# Mutating a nanobody against bacterial chorismate mutase

The target, chorismate mutase: MLNLDDVRKSIDEIDSNLIQLLAKRYSICREVAHYKKTNGIPMMQPNRVEEVKGRCARMAEEQSLSGDFARQLYTLIINEACRIEDVIIDGE

The starting nanobody, numbered sequentially rather than by an antibody scheme: QVQLVETGGGLVQTGGSLRLSCKASGRTFEDYRMGWFRQAPGKERDFVAKILPIGGSTTYADSVKGRFTISRDNASNMVYLLMNNLKPEDTAVYYCAAAPSNVGFTKSDLSKLYWGQGTQVTVSS

Predicted starting complex, target first:
């Protein structure tokens, strides 16, 4: 028997976890961007972007999710990561 | 190497609009952070706007925010600067700039950027 209030609470908890995982991902991106800047290592590249999207699409399909959805989701995630890298590149 | 050529400069009255274009030739245009700088006579070259290659996020100098819009078209290797509500203070030579992946649009990195030859914008009162 489906209880909508229980389902809503479960989804809210999942959403909180999703946001926390994104925050962790961007924290790591900031640390890596500082390292790359200091060591003259190139920042995120279009071919690396496509590799990440492809891998995540395959992982999504293994979980019976849409690969196209995963590509769109990771487009948004990666665009924000690139904005964070740019802030660090231009931070003096 | 990348070569940048600006067009679209000219004389315009206060309150008017211009659209500058920058054509990039060379490899990997889609990898570069692109931007516009400007230099008035006797002044340093000042940042105007930039646009990221991935995601298209934009940043503007405070003096132009809300009036200028930077955009890019990777299919045609073009960068644009739409300038609205122009003021006499906007009079300058405008330069298109391209930054390699790990090079910023900071004063310490300006010599590492690729530059166009510039296009004159004159705003008359």

Every structure and binding outcome here comes from computation, not measurement.

## Step 1: Leu52→Gln and Gly55→Met

This variant is predicted to bind less avidly than its parent, the starting nanobody. Both mutations sit in the binding loop CDR2, where one adds polarity and the other bulk. Neither design has a reliable placement on the target, so contacts cannot explain the loss.

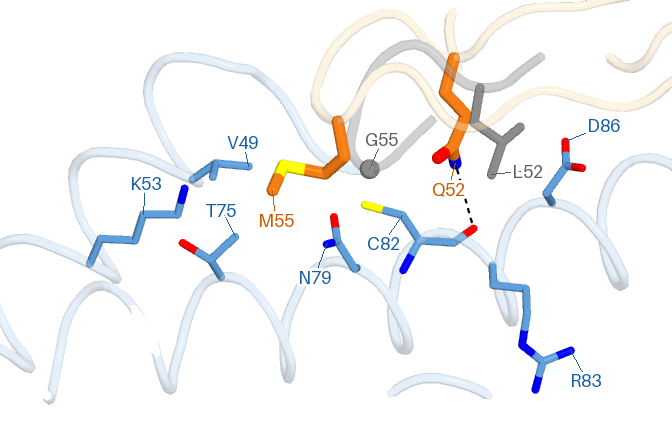
Leu52→Gln and Gly55→Met, with old side chains gray, new ones orange, and target residues including Asn79, Cys82 and Asp86 blue. Each close-up shows one of several predicted models, with close polar atoms joined by dashes; the description keeps to bonds found in a majority of the models.

## Step 2: Ile54→Asp and Thr106→Ser

Our model suggests that this pair hinders recognition. A greasy CDR2 side chain becomes an acid, and CDR3 loses a methyl group. The binding mode stays unresolved, and the parent is kept.

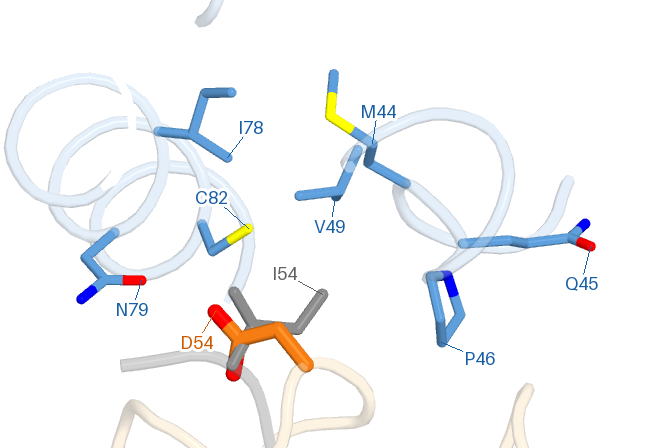
Ile54→Asp with target residues including Met44, Pro46 and Val49.

## Step 3: Leu52→Asp and Gly104→Asp

The computed verdict on these two aspartates is a loss. They add negative charge to CDR2 and CDR3, but with no trustworthy complex we cannot tell what that charge meets.

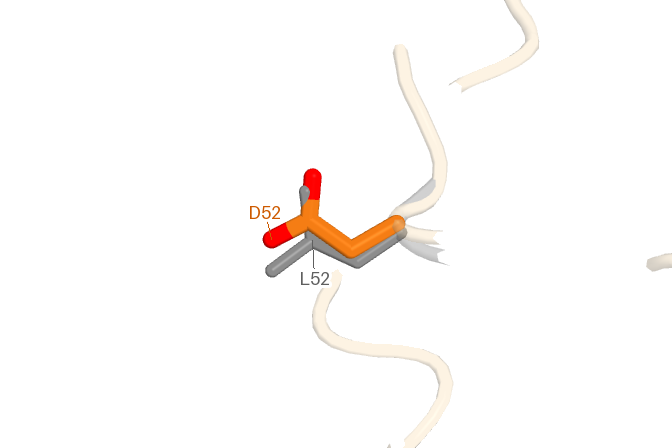
Leu52→Asp, with the old binder overlaid on the new pose and no target residue close enough to draw.

## Step 4: Ile54→Val and Val103→Met

These mutations are predicted to destabilize the complex. Both keep hydrophobic character, shortening a side chain in CDR2 and lengthening one in CDR3. Placement remains too uncertain to suggest a cause.

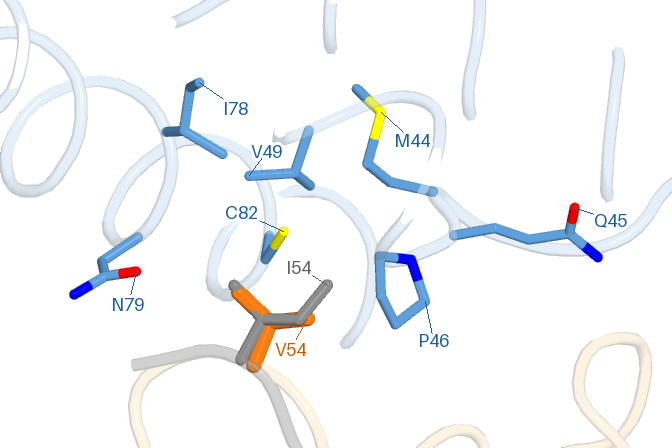
Ile54→Val with target residues including Met44, Val49 and Cys82.

## Step 5: Leu52→Ile and Ser57→Tyr

With this CDR2 pair, the modelled interface is better than the parent's, and both mutations carry forward. The nanobody now settles into a credible position. Its Ile52 rests against target Cys82 and Asp86, while its Tyr57 lies against Arg83 on the same target helix.

Isoleucine branches closer to the backbone than leucine, which may fit this surface better, and tyrosine offers a broad face for arginine's long side chain. Either mutation, or both, could be responsible.

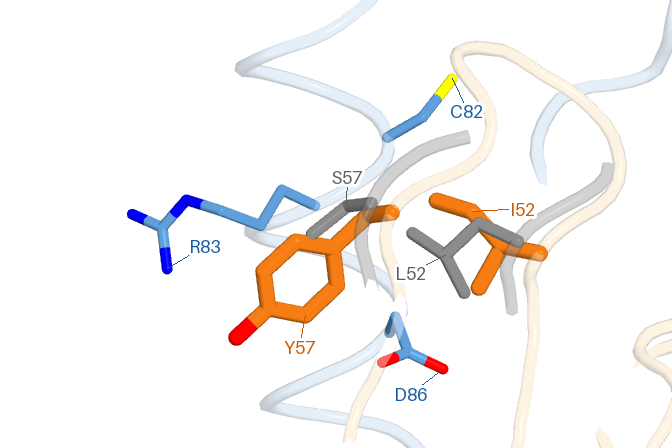
Leu52→Ile and Ser57→Tyr with target Cys82, Arg83 and Asp86.

## Step 6: Ile52→Leu, Gly55→Leu and Phe105→Leu

The predicted binding outlook for these three leucines is strongly negative. The defined binding mode disappears. In the parent, Ile52 meets the target helix, Gly55 grazes target Asn79, and the backbone of CDR3's Phe105 hydrogen-bonds to target Asp90. Reverting position 52 or crowding position 55 might disturb the fit.

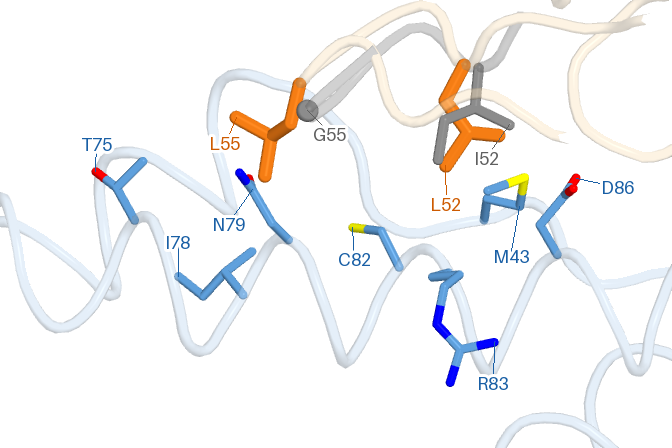
Ile52→Leu and Gly55→Leu with target residues including Asn79, Cys82 and Asp86.

## Step 7: Ile52→Arg, Tyr57→Trp and Thr106→Ser

This variant is expected to bind far less avidly than the parent. It has no dependable placement. Arginine and tryptophan may be too large for the spots beside target Cys82 and Arg83, while serine trims a threonine that leans on target Asp90.

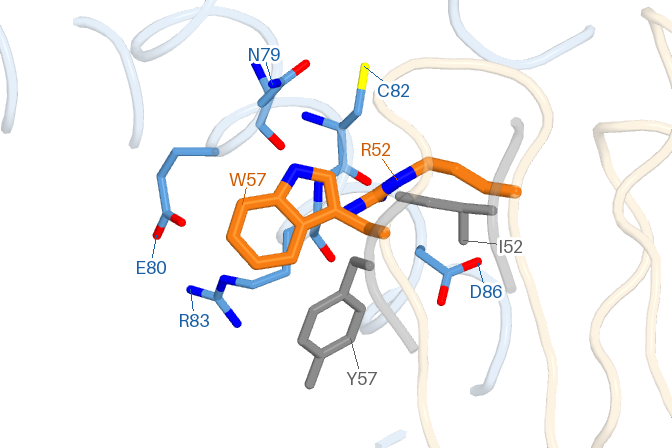
Ile52→Arg and Tyr57→Trp with target residues including Cys82, Arg83 and Asp86.

## Step 8: Arg33→Lys, Lys50→Arg and Tyr57→Phe

Our model suggests that these swaps severely hinder recognition, leaving no convincing complex. In the parent, Arg33 in CDR1 and Lys50 in CDR2 each form salt bridges with target Asp86 and Asp90. The swaps preserve charge, so reach and geometry may matter, though position 57 also loses its hydroxyl.

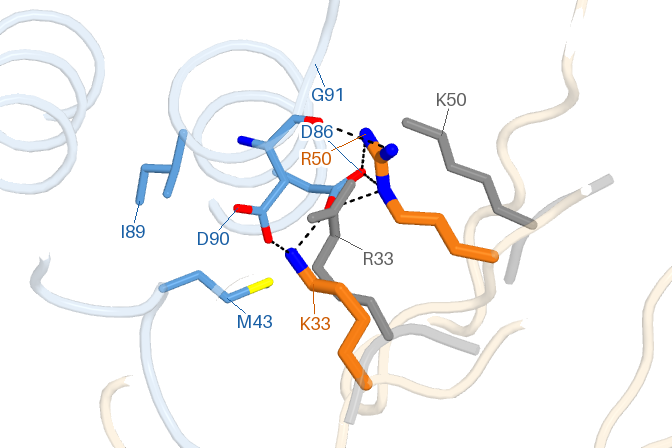
Arg33→Lys and Lys50→Arg with target residues including Asp86, Ile89 and Asp90.

## Step 9: Lys50→Asp and Ile54→Val

The computed verdict on this pair is a large loss. The nanobody's position becomes uncertain. An acid replaces the lysine facing target Asp86 and Asp90, plausibly turning attraction into repulsion. Valine also shortens the nanobody's Ile54, which nestles among target Met44, Gln45, Pro46, Val49 and Cys82.

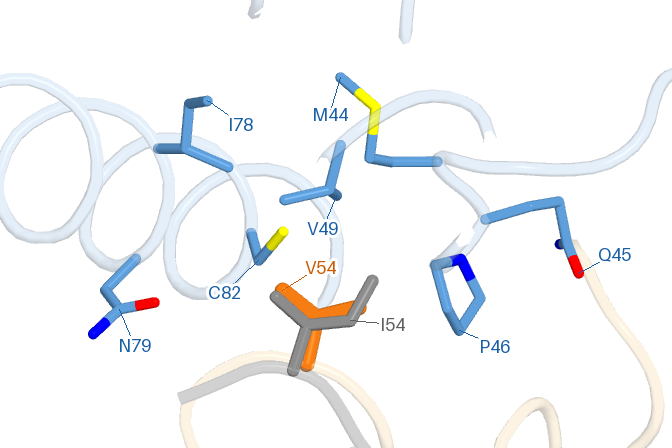
Ile54→Val, overlaid on the parent's pose, with target residues including Met44, Pro46 and Val49.

## Step 10: Ile54→Val, Gly55→Ile and Ser101→Asp

This trio is predicted to destabilize the complex greatly. No clear binding mode survives. The parent's Gly55 and Ser101 only brush target Asn79 and Pro42, respectively, but a light contact need not mean room for bulk or charge. Valine may also underfill the hydrophobic patch around binder position 54.

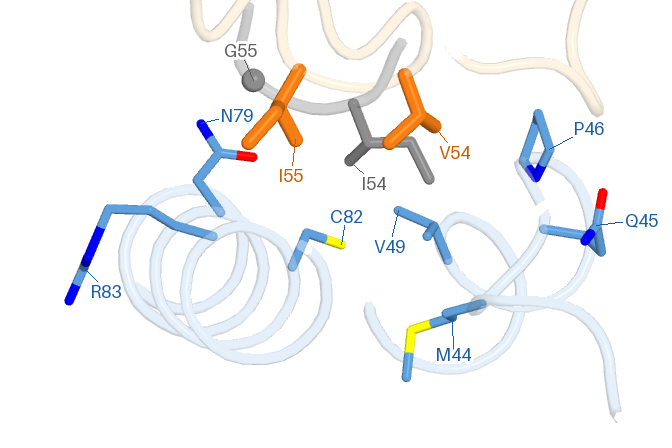
Ile54→Val and Gly55→Ile with target residues including Pro46, Val49 and Asn79.

## Step 11: Arg33→Lys, Ile52→Gly and Ile54→Val

The modelled interface for this variant is far worse than the parent's. Its placement is unreliable. Glycine removes the side chain touching target Cys82 and Asp86, valine offers less packing surface, and lysine lacks arginine's forked, charged tip. Any of these could contribute.

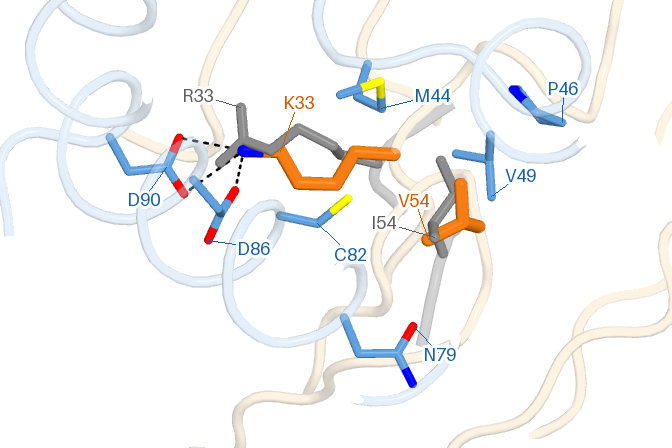
Ile54→Val and Arg33→Lys with target residues including Val49, Asp86 and Asp90.

## Step 12: Asp31→Ser, Phe105→Met and Thr106→Leu

The predicted binding outlook here is positive, and the variant becomes the parent. In CDR1, Asp31 only skims target Gln45 and Pro46, whereas Ser31 hydrogen-bonds to Gln45. In CDR3, Met105 keeps the backbone hydrogen bond to target Asp90, and Leu106 adds another while retaining threonine's packing there.

The nanobody's Lys107 also gains contact with target Gly91, although its Arg33 loses the salt bridge to Asp90. The new hydrogen bonds may outweigh that cost, but no single mutation can take the credit.

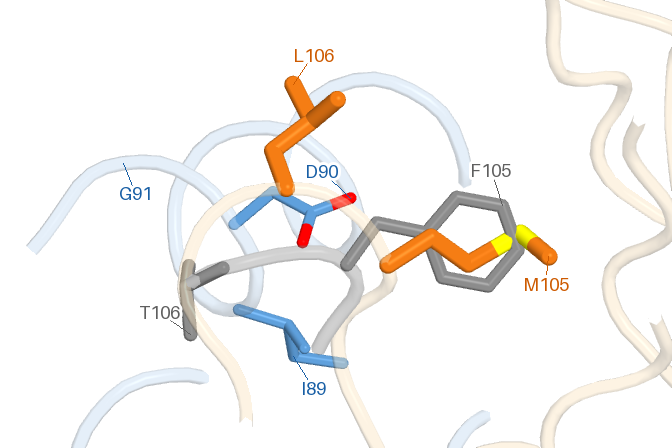
Thr106→Leu and Phe105→Met with target Ile89, Asp90 and Gly91.

## Step 13: Lys50→Arg, Tyr57→Phe and Leu106→Phe

This variant is predicted to bind less avidly than the parent. Its Arg50 keeps the salt bridges, and Phe57 still meets target Arg83. Phe106 touches target Asp90 but loses the backbone hydrogen bond, and binder Lys107 leaves target Gly91. The larger ring may be shifting CDR3.

The swaps at 50 and 57 also appear in step 8. That the binding mode survives here casts suspicion on Arg33→Lys there, although the parents differ.

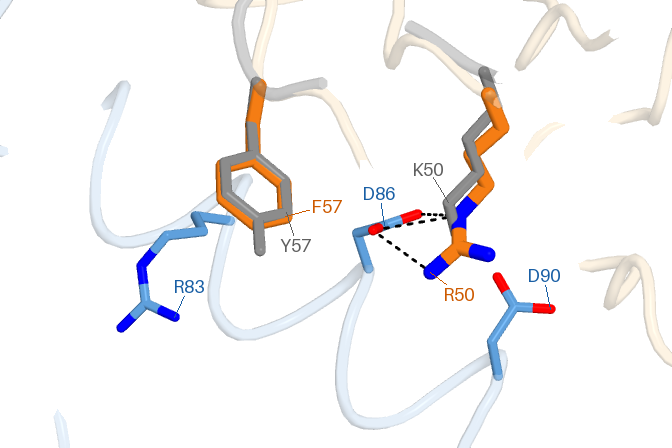
Lys50→Arg and Tyr57→Phe with target Arg83, Asp86 and Asp90.

## Step 14: Tyr57→Met, Ser101→Ile and Leu106→Tyr

Our model suggests that this combination sharply hinders recognition. In the current parent, Ser101 hydrogen-bonds to target Gln45 and the backbone of target Met43. Isoleucine has no hydroxyl to do that and instead sits against target Pro42.

The nanobody's Met57 reaches target Arg83 and Asp86, but its Ile52 loses Cys82 and its Lys107 loses Gly91. Tyr106 keeps the backbone bond to target Asp90 without the packing. The damage may therefore be spread across both loops.

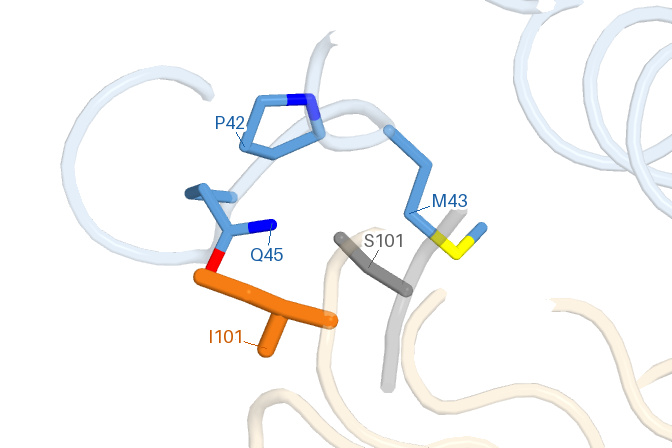
Ser101→Ile with target Pro42, Met43 and Gln45.

## Step 15: Pro100→Glu, Gly104→Pro and Ser108→Pro

The computed verdict on these CDR3 mutations is a gain, and all three carry forward. Where Gly104 hardly reaches target Ile89 and Asp90, Pro104 sets its ring against Ile89. The nanobody's Arg33 regains its salt bridge to target Asp90, while its Lys107 loses contact with Gly91.

Positions 100 and 108 make no consistent target contact before or after. Proline restricts backbone motion, so moving prolines around may favor a suitable loop shape, but the separate contributions are unknown.

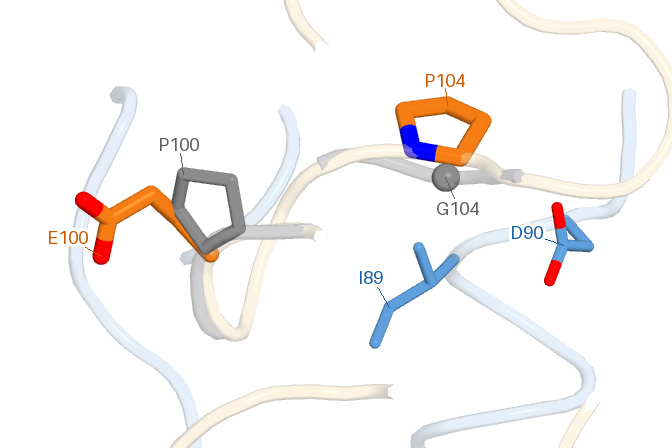
Gly104→Pro and Pro100→Glu with target Ile89 and Asp90.

## Step 16: Ser31→Tyr and Met105→Phe

This pair is predicted to destabilize the complex. Tyr31 trades serine's hydrogen bond to target Gln45 for contact with target Pro46, while Phe105 retains the backbone bond to target Asp90. The lost polar contact is the visible suspect, though phenylalanine could also contribute.

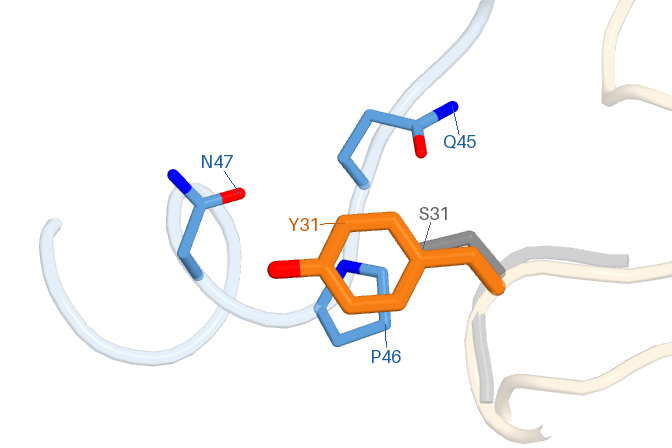
Ser31→Tyr with target Gln45, Pro46 and Asn47.

## Step 17: Ser31→Ile and Ser101→Ile

With these two isoleucines, the modelled interface is worse than the parent's. Ile31 touches target Pro46, and Ile101 touches target Pro42 and Met43, but the serines' hydrogen bonds vanish. So does the bond from binder Asn102 to the backbone of target Gly40. Along this target loop, greasy contact seems a poor substitute for hydrogen bonding.

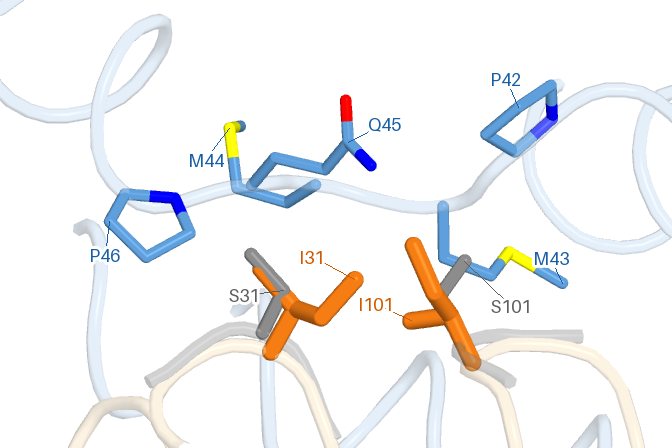
Ser101→Ile and Ser31→Ile with target residues including Met43, Gln45 and Pro46.

## Step 18: Ile52→Arg, Ile54→Phe and Gly55→His

The predicted binding outlook for this CDR2 trio is strongly negative. The nanobody can no longer be placed with confidence. All three residues grow, which may overcrowd the region where the parent's isoleucines meet target Cys82 and its neighbors.

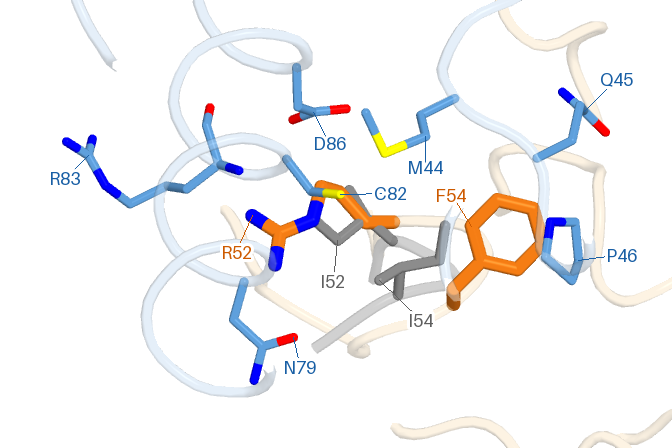
Ile54→Phe and Ile52→Arg with target residues including Met44, Cys82 and Asp86.

## The resulting design

The best design is the one from step 15: QVQLVETGGGLVQTGGSLRLSCKASGRTFESYRMGWFRQAPGKERDFVAKIIPIGGYTTYADSVKGRFTISRDNASNMVYLLMNNLKPEDTAVYYCAAAESNVPMLKPDLSKLYWGQGTQVTVSS

It carries Asp31→Ser, Leu52→Ile, Ser57→Tyr, Pro100→Glu, Gly104→Pro, Phe105→Met, Thr106→Leu and Ser108→Pro. Its predicted binding is far better than that of the starting nanobody, with moderate confidence in the modelled interface.

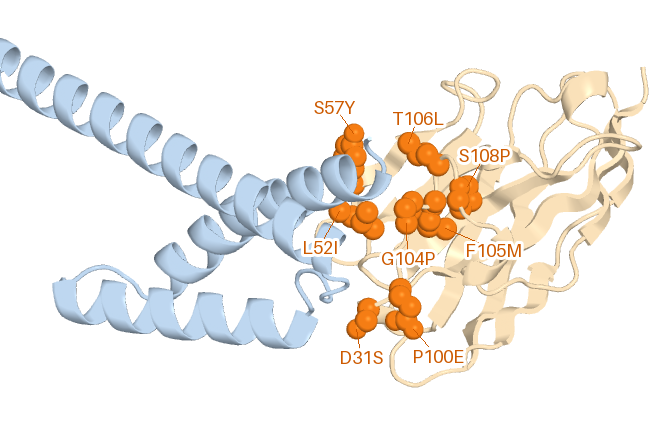
The final complex, with the target pale blue, the nanobody pale orange, and side chains that differ from the start as orange spheres.

## What this target wants from a binder

The predictions favor positive charge facing target Asp86 and Asp90, supplied by the nanobody's Arg33 and Lys50. Beside them, they favor compact hydrophobic packing: Ile52 against target Cys82 and Asp86, and Ile54 in the patch around target Met44, Pro46 and Val49. The binder's Tyr57 adds an aromatic face against target Arg83.

Along the target loop from Gly40 to Gln45, small hydrogen-bonding side chains fare best, namely the binder's Ser31, Ser101 and Asn102. Further along CDR3, the favored arrangement puts Pro104 on target Ile89 and turns the backbone of Met105 and Leu106 toward target Asp90.

Because every step combines mutations, the warnings are inferences. The predictions disfavor variants with an acid at binder position 50, lysine at 33, replacements for either CDR2 isoleucine, bulk at 55, aromatic rings at 106, or large hydrophobic side chains at 31 and 101.